# Reading a nanobody interface with the UPF0102 protein PCC7424_1324

Target, PCC7424_1324 from Cyanophyceae: MTTIGELGEKLVSEWLKTQEWSILQHRWRCRWGEIDIISQSTTDHSLAFIEVKTRNSRNWDSDGLLAINEKKQIKLIKSASLFLGEYPSLALFPCRFDVALVSYKKAKSSLSFQGLSEISLGKSVFWEGYQLTLNQYLESAFEVNIEL

Starting nanobody (VHH): QVQLQESGGGLVQAGGSLRLSCAASGRTSSITLMGWYRQAPGKEREFVATISRDGSTDYADSVKGRFTISRDNAKNTVYLQMNSLKPEDTAVYYCAARALFRARNLLGVDAPISYWGQGTQVTVSS

Predicted complex (target, then binder):
């Protein structure tokens, strides 16, 4: 059974493919947690570790933050480091941490998986009983400043 | 923070050998992994080989058995010995390093930072 979070992640993944990114992993798990999507740019080869936030559109205004709290940031960095250690062929490409915001509500139509080739920011798609929208995609949602 | 300088590229006949060098400078004690990538004209940059601080190595299948990565810790230098070269090995070869630095803005975290050299051309003629 596909959860609404899984649908949100699939929407973001299909959109990324239209943006010159290859999807390397979905829901990559380690002892520090889970990374929703790991992707690689086909143009400059950089890696993106992506957090997908899928929220009911009714709750959007109260929960529309792009920020990832410090505790989650630490878990993402530790998870990314483990991933890079496990995949030496990818380990030396530059990497960043991105956030995608997806809203959903129940669809009024029975249409499914229509218009996947037409995925764009802010435009709704109808998928598996839901109306889904990729509302925002924030590149480099947080950065790590290093000690000098 | 870390600077990488490649050398040793050039023109060689098929079946020949070359040895690439990559000298690291700066905060080299933070380096945990070094390696080589390559990019042929019109192609994606691809992994060639890595060597970790503990000496563990990994190789792309296309070069396994022909290329050997090694390092000299005293000189902070990594080498790629390329034997039995083929025309399809023609590419710009890039040295890269991963370093871990303590984060200022996140408690208890070491951040991985990647550094790349400018590349050295290897051309294998048939």
């Amino acid at each position: 059974m596909t959860t609404i979070g899984e649908l949100g992640e699939k929407l973001v993944s299909e959109w990324l493919k239209t943006q010159e990114w290859s999807i390397l992993q979905h829901r990559w798990r380690c002892r520090w947690g889970e990374i929703d999507i790991i992707s690689q740019s086909t143009t400059d080869h950089s890696l993106a570790f992506i957090e997908v936030k899928t929220r009911n559109s009714r709750n959007w205004d109260s929960d529309g933050l792009l920020a990832i709290n410090e505790k989650k940031q630490i878990k993402l960095i530790k998870s990314a480091s483990l991933f890079l250690g496990e995949y030496p062929s990818l380990a030396l490409f530059p990497c960043r941490f991105d956030v995608a915001l997806v809203s959903y509500k129940k669809a009024k139509s029975s249409l499914s998986f229509q218009g996947l080739s037409e995925i764009s920011l802010g435009k709704s798609v109808f998928w598996e009983g839901y109306q889904l929208t990729l509302n925002q995609y924030l590149e480099s949602a947080f950065e790590v400043n290093i000690e000098l | 923070q870390v600077q990488l300088q490649e050398s040793g590229g050039g023109l060689v006949q098929a079946g020949g050998s070359l040895r690439l060098s990559c000298a690291a400078s700066g905060r080299t004690s933070s380096i945990t992994l070094m390696g080589w990538y390559r990019q042929a004209p019109g192609k994606e940059r691809e992994f060639v080989a890595t060597i970790s601080r503990d000496g563990s190595t990994d190789y792309a299948d296309s070069v396994k058995g022909r290329f050997t990565i090694s390092r000299d810790n005293a000189k902070n230098t990594v080498y790629l010995q390329m034997n039995s070269l083929k025309p399809e090995d023609t590419a710009v070869y890039y040295c890269a390093a991963r370093a871990l630095f303590r984060a200022r803005n996140l408690l208890g975290v070491d951040a991985p930072i990647s550094y790349w050299g400018q590349g050295t051309q290897v051309t294998v003629s048939s």

The target site includes a helical face from E70 to L84, a patch from P88 to C95, and the C-terminal tail from V144 to L148. Each chain is numbered sequentially, without an antibody numbering scheme. All structures and binding effects here are computed, not measured. Substitutions are always in the binder, and each variant is compared with the parent, the best design so far.

## CDR3 along the target's tail

Does L33->F + R104->N affect how the binder binds the target?

Result: It seems to, with predicted binding weakening greatly. In the parent, L33 in CDR1 rests against target L92, while R104 in CDR3 pairs its backbone with target N145 and lies along the tail. The variant cannot be placed reliably, so neither substitution can be singled out.

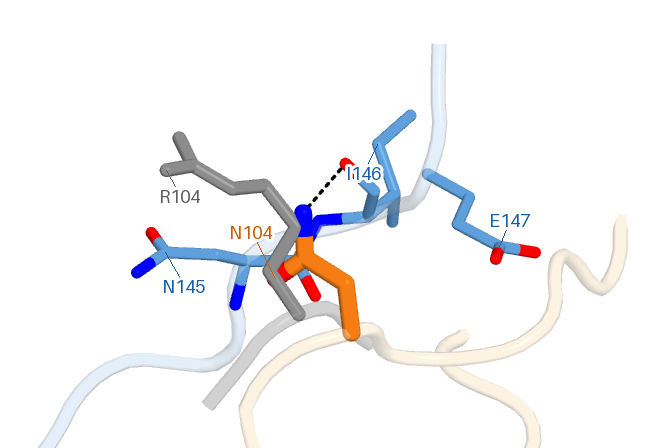
R104->N beside target N145, I146 and E147, with the old side chain gray, the new one orange and target residues blue. Here and below, any dashes link polar atoms that lie close in one sampled model; only those that persist from model to model count as bonds in the text.

Is the A103->N + A111->I variant predicted to bind more strongly?

Result: No, it appears comparable in the model, and the parent stays. Position 103 only grazes the tail with either residue, while isoleucine at 111 keeps target V144 and also reaches I77. Binder R102 gains a salt bridge to target E147, but binder N105 loses its hydrogen bonds to the tail backbone, so gains and losses may cancel.

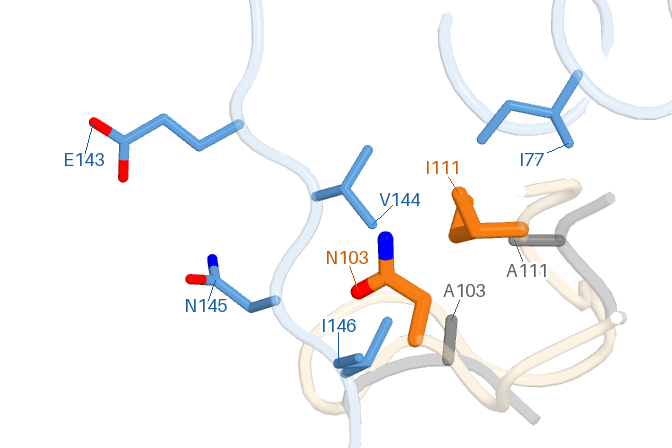
A103->N + A111->I with target I77 and E143 through I146.

Does R98->K + N105->D retain, exceed or fall short of the parent's binding?

Result: It is predicted to exceed it, and becomes the parent. At the base of CDR3, R98 lies against target L84, whereas lysine contacts target L92 and hydrogen-bonds to the backbone of A91 and F93. Backbone carbonyls are natural partners for its ammonium group. At 105, aspartate hydrogen-bonds to target N145, replacing asparagine's bonds to the backbone of target E143 and N145. This comparison does not separate the two effects.

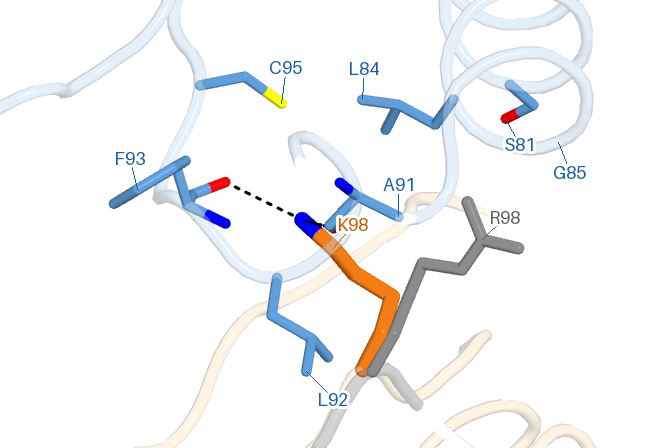
R98->K among target L84, A91, L92 and F93.

Would the F101->L variant outcompete the parent for the target?

Result: No, it is predicted to lose by a wide margin. Binder F101 packs against target I146, and with leucine no dependable complex emerges. With the rest of this loop unchanged, the smaller side chain may leave too little nonpolar surface against the tail.

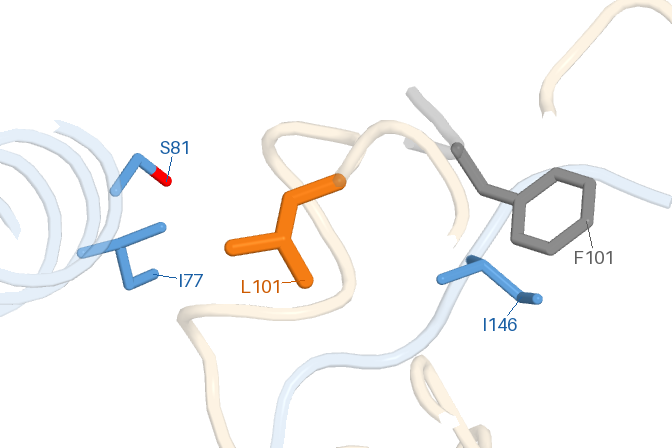
F101->L laid onto the parent's pose, near target I77, S81 and I146.

Should D105->R be considered a gain-of-binding variant?

Result: No, it loses a great deal of predicted binding. The aspartate's hydrogen bond to target N145 disappears, and arginine merely brushes target E70. This part of CDR3 may accommodate a short polar residue better than a long, positively charged one.

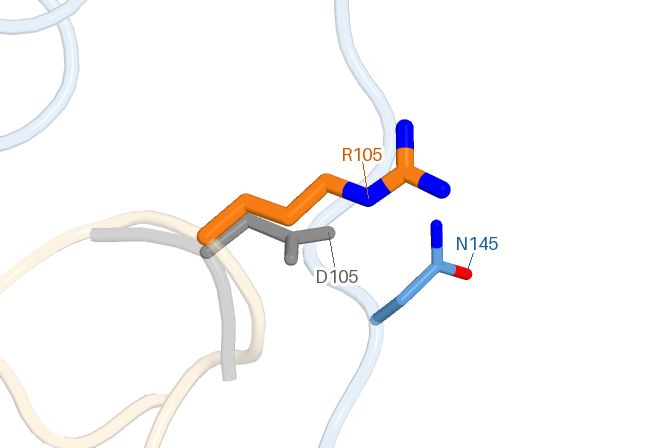
D105->R beside target N145.

Does F101->L + A111->V change how well the binder binds?

Result: It seems to, as predicted binding improves, and this variant becomes the parent. Leucine at 101 keeps the contact with target I146. Where alanine at 111 meets only target V144, valine also reaches I77 and I146. Since F101->L alone fares far worse, valine makes the difference in this pairing, plausibly by supplying nonpolar bulk that the smaller leucine gives up. A substitution's value can depend on its neighbours.

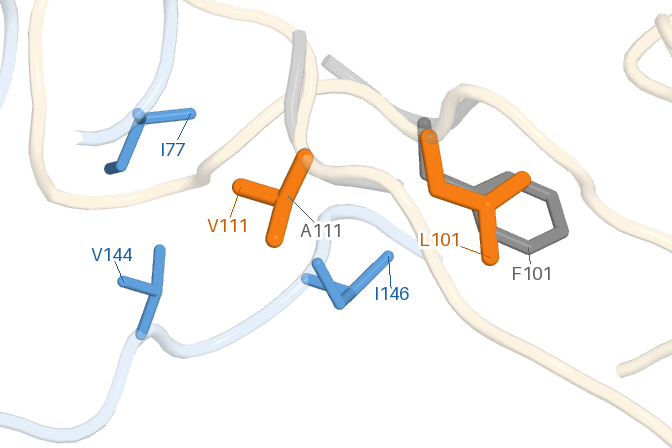
F101->L + A111->V with target I77, V144 and I146.

## Around target L92 and the neighbouring helix

Is the A96->L variant expected to bind the target more strongly?

Result: No, it is expected to bind far more weakly. Binder A96, at the start of CDR3, sits directly against target L92. The variant has no reliable docked arrangement, but a reasonable inference is that leucine crowds a space that suits a methyl group.

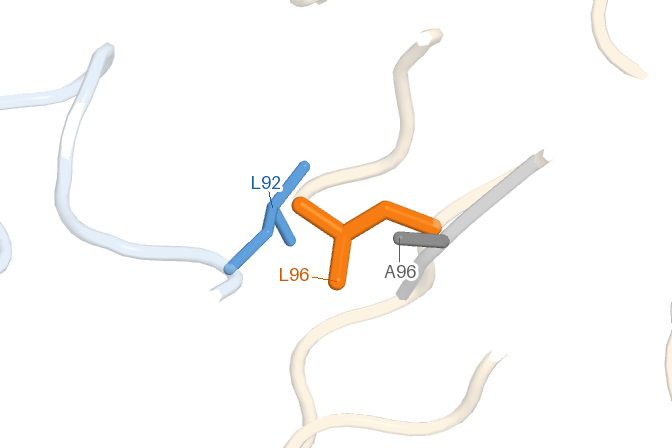
A96->L laid onto the parent's pose, beside target L92.

Does K98->R match, surpass or fall short of the parent's binding?

Result: It falls short in the prediction. Arginine returns to target L84, giving up the contact with L92 and the hydrogen bonds to the A91 and F93 backbone. Binder S114 also loses its packing against target P94. This reversal isolates position 98 and suggests that lysine's shape matters, since both residues are positively charged.

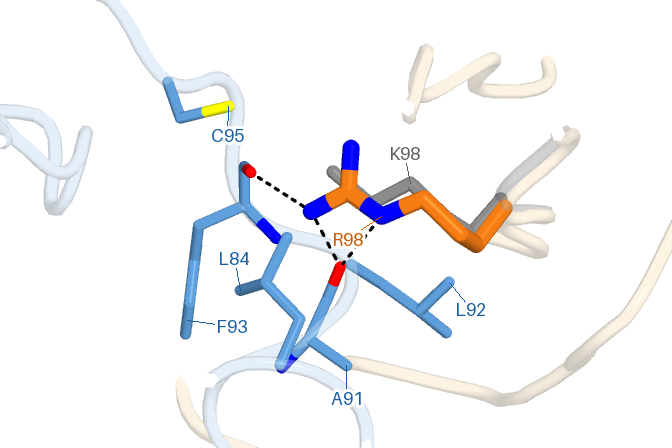
K98->R among target L84, A91, L92 and F93.

Would R104->H + V109->D win out over the parent?

Result: No, it would plausibly lose, with far weaker predicted binding. In the parent, R104 follows the target's tail and V109 nestles against target I74, I77 and K78. The variant yields no trustworthy complex. Burying a carboxylate against isoleucines is probably costly, although the histidine may contribute too.

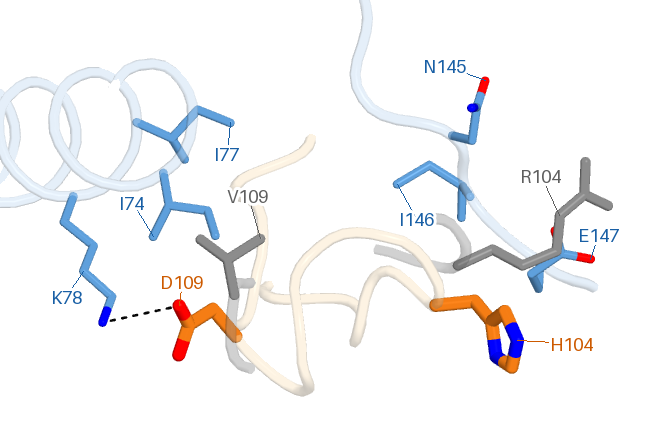
R104->H + V109->D with target I74, I77, K78 and N145 through E147.

Should G35->R count as a gain-of-binding variant?

Result: No, computed binding drops sharply. Binder G35 in CDR1 lies just within reach of target L92, and the arginine variant cannot be positioned with confidence. A glycine with little contact may still matter because it leaves room for the target.

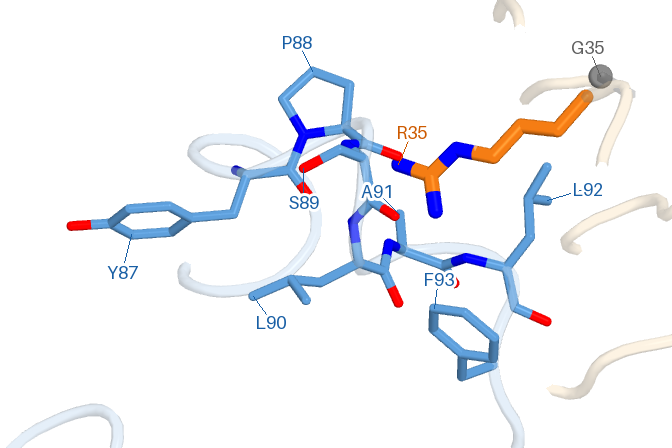
G35->R laid onto the parent's pose, near target Y87 through F93.

## The middle of CDR3, with CDR1

Does L107->G affect binding to the target?

Result: It seems to, with better predicted binding, and the variant becomes the parent. Leucine at 107 only skims target I74, and glycine likewise skims E70 and I74. The gains appear next door, where binder L106 adds a hydrogen bond from its backbone to target E70 and packs against Q73. Binder D105 meanwhile loses its bond to target N145. Glycine's flexibility may let the loop settle against the helix.

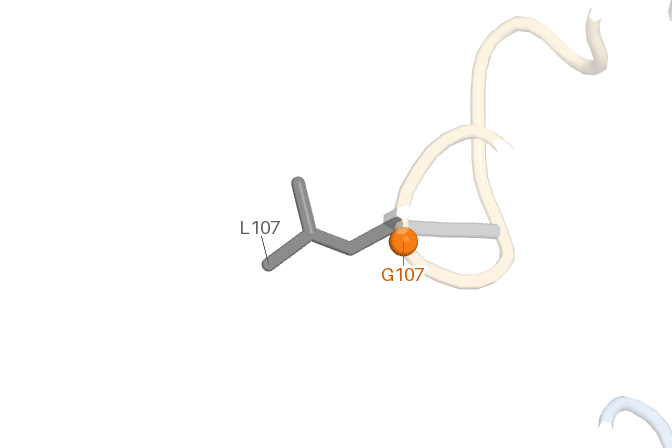
L107->G, with no target residue close enough to be drawn.

Is L33->Y + R104->N predicted to bind more tightly?

Result: No, its modelled binding is much weaker. Tyrosine at 33 replaces leucine's packing against target L92 with glancing contacts, while asparagine at 104 keeps the backbone pairing with target N145 and bonds to the E147 backbone, but leaves I146. Binder W116 loses its hydrogen bond to target L92, and binder L106 loses its bond to target E70 and its contact with I74. Either substitution could drive this widespread loosening.

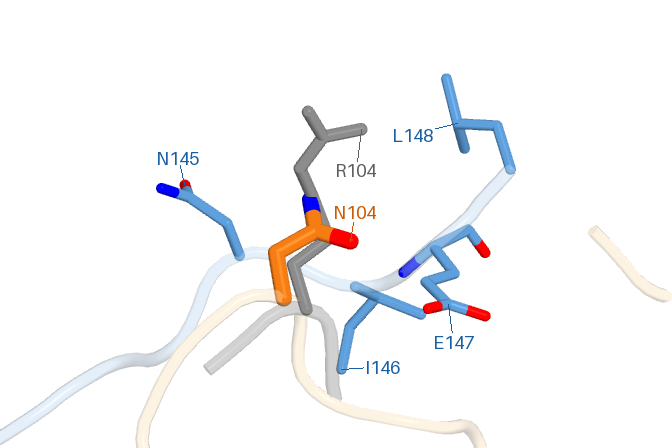
R104->N beside target N145 through L148.

Does R27->H + L106->N retain, exceed or fall below the parent's binding?

Result: It is predicted to fall far below it. R27 in CDR1 hydrogen-bonds to the backbone of target E147, whereas histidine makes no lasting contact. Asparagine at 106 keeps the backbone bond to target E70 and adds a hydrogen bond to Q73, but sheds leucine's packing against E70, Q73, I74 and V144. New polar contacts apparently fail to cover the combined losses.

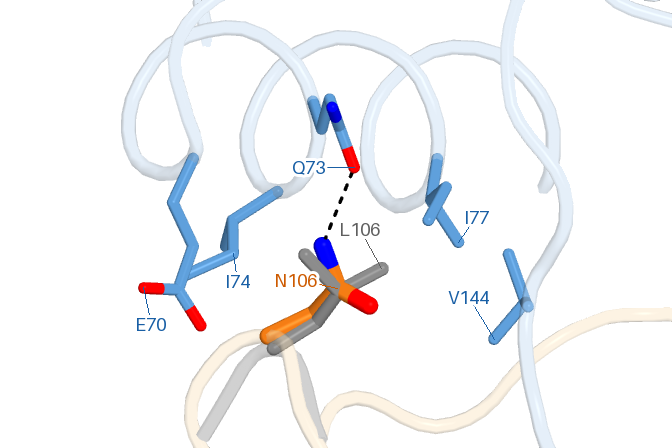
L106->N among target E70, Q73, I74, I77 and V144.

Would M34->Y + V109->D outcompete the parent?

Result: No, it is expected to lose heavily. Binder M34 in CDR1 has only marginal contact with target L92, while binder V109 covers target I74, I77 and K78. No convincing complex is obtained. Both variants carrying V109->D fare very poorly, which casts suspicion on the aspartate without isolating it.

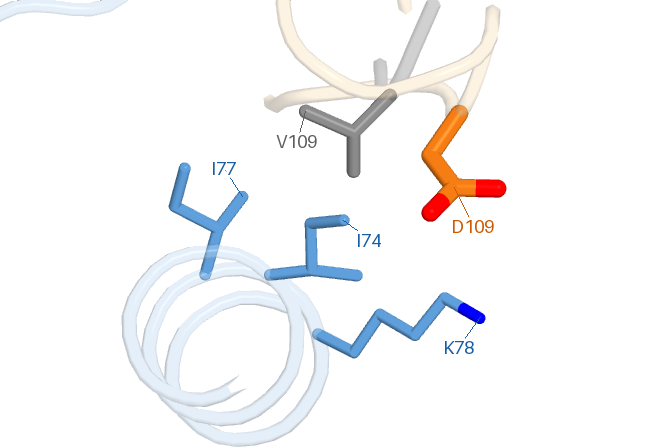
V109->D against target I74, I77 and K78.

Should L33->I + R104->Y be regarded as a gain-of-binding variant?

Result: No, it loses predicted binding. Isoleucine at 33 meets target P88 and A91 instead of L92. Tyrosine at 104 preserves both the backbone pairing and the packing along target N145 to E147. The contacts point toward position 33, but losing arginine's charge near the acidic tail could also matter.

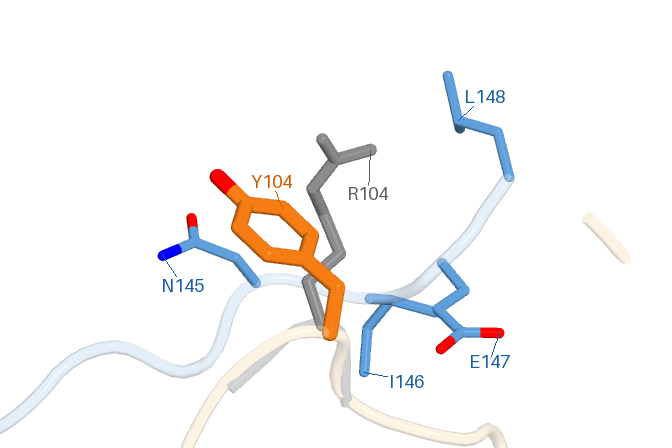
R104->Y beside target N145 through L148.

## The C-terminal side of CDR3

Does V109->Y + P112->T alter how the binder holds the target?

Result: It seems to, and predicted binding weakens severely. In the parent, V109 and P112 both lean on the target helix, with the proline against L84. The variant's placement is too uncertain to show new contacts. Tyrosine may be too bulky, or the loop may need proline's rigidity.

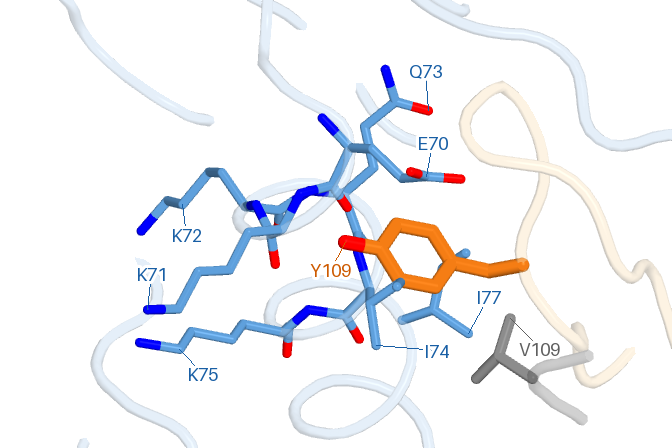
V109->Y laid onto the parent's pose, near target E70 through K75 and I77.

Is the L101->I + S114->N variant predicted to bind more strongly?

Result: No, it is predicted to bind far more weakly. Isoleucine at 101 still meets target I146. Asparagine at 114 keeps serine's bonds to the backbone of target L92 and F93, but packs against L92 instead of P94. Binder K98 loses its contact with target L92 and its bond to F93, and binder V111 loses target I146. Either new shape may disturb its neighbours.

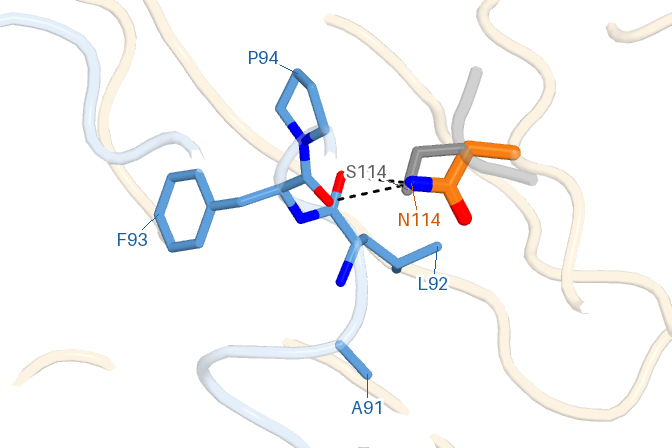
S114->N beside target A91 through P94.

## The whole interface

The best design is the L107->G variant, which carries R98->K + F101->L + N105->D + L107->G + A111->V relative to the start. It is predicted to bind far better than the starting nanobody, with a confidently modelled interface.

Its sequence: QVQLQESGGGLVQAGGSLRLSCAASGRTSSITLMGWYRQAPGKEREFVATISRDGSTDYADSVKGRFTISRDNAKNTVYLQMNSLKPEDTAVYYCAAKALLRARDLGGVDVPISYWGQGTQVTVSS

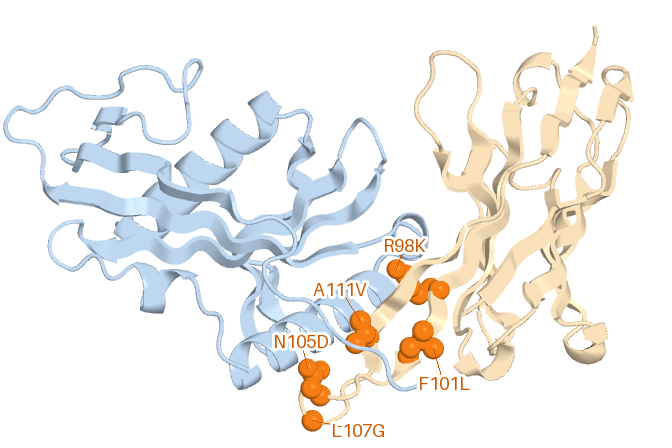
The final complex, with the target pale blue, the binder pale orange and side chains that differ from the start shown as orange spheres.

Around target L92, the predictions favor a close enclosure formed by binder L33, Y37, A96 and W116. They prefer lysine over arginine at 98, bonding to the target backbone alongside binder S114, and they favor keeping positions 35 and 96 small.

Along the target helix, they favor nonpolar side chains in binder L106, V109 and P112, with a flexible glycine at 107. At the tail, they favor binder L101 together with V111 against target I146, backbone pairing through binder R102 and R104, and a short polar residue at 105.

The predictions argue against bulk at 35 or 96, arginine at 105, and leucine at 101 while 111 remains alanine. Aromatic residues at 33, asparagine at 106, and aspartate or tyrosine at 109 also look unfavorable, though that evidence comes only from paired substitutions.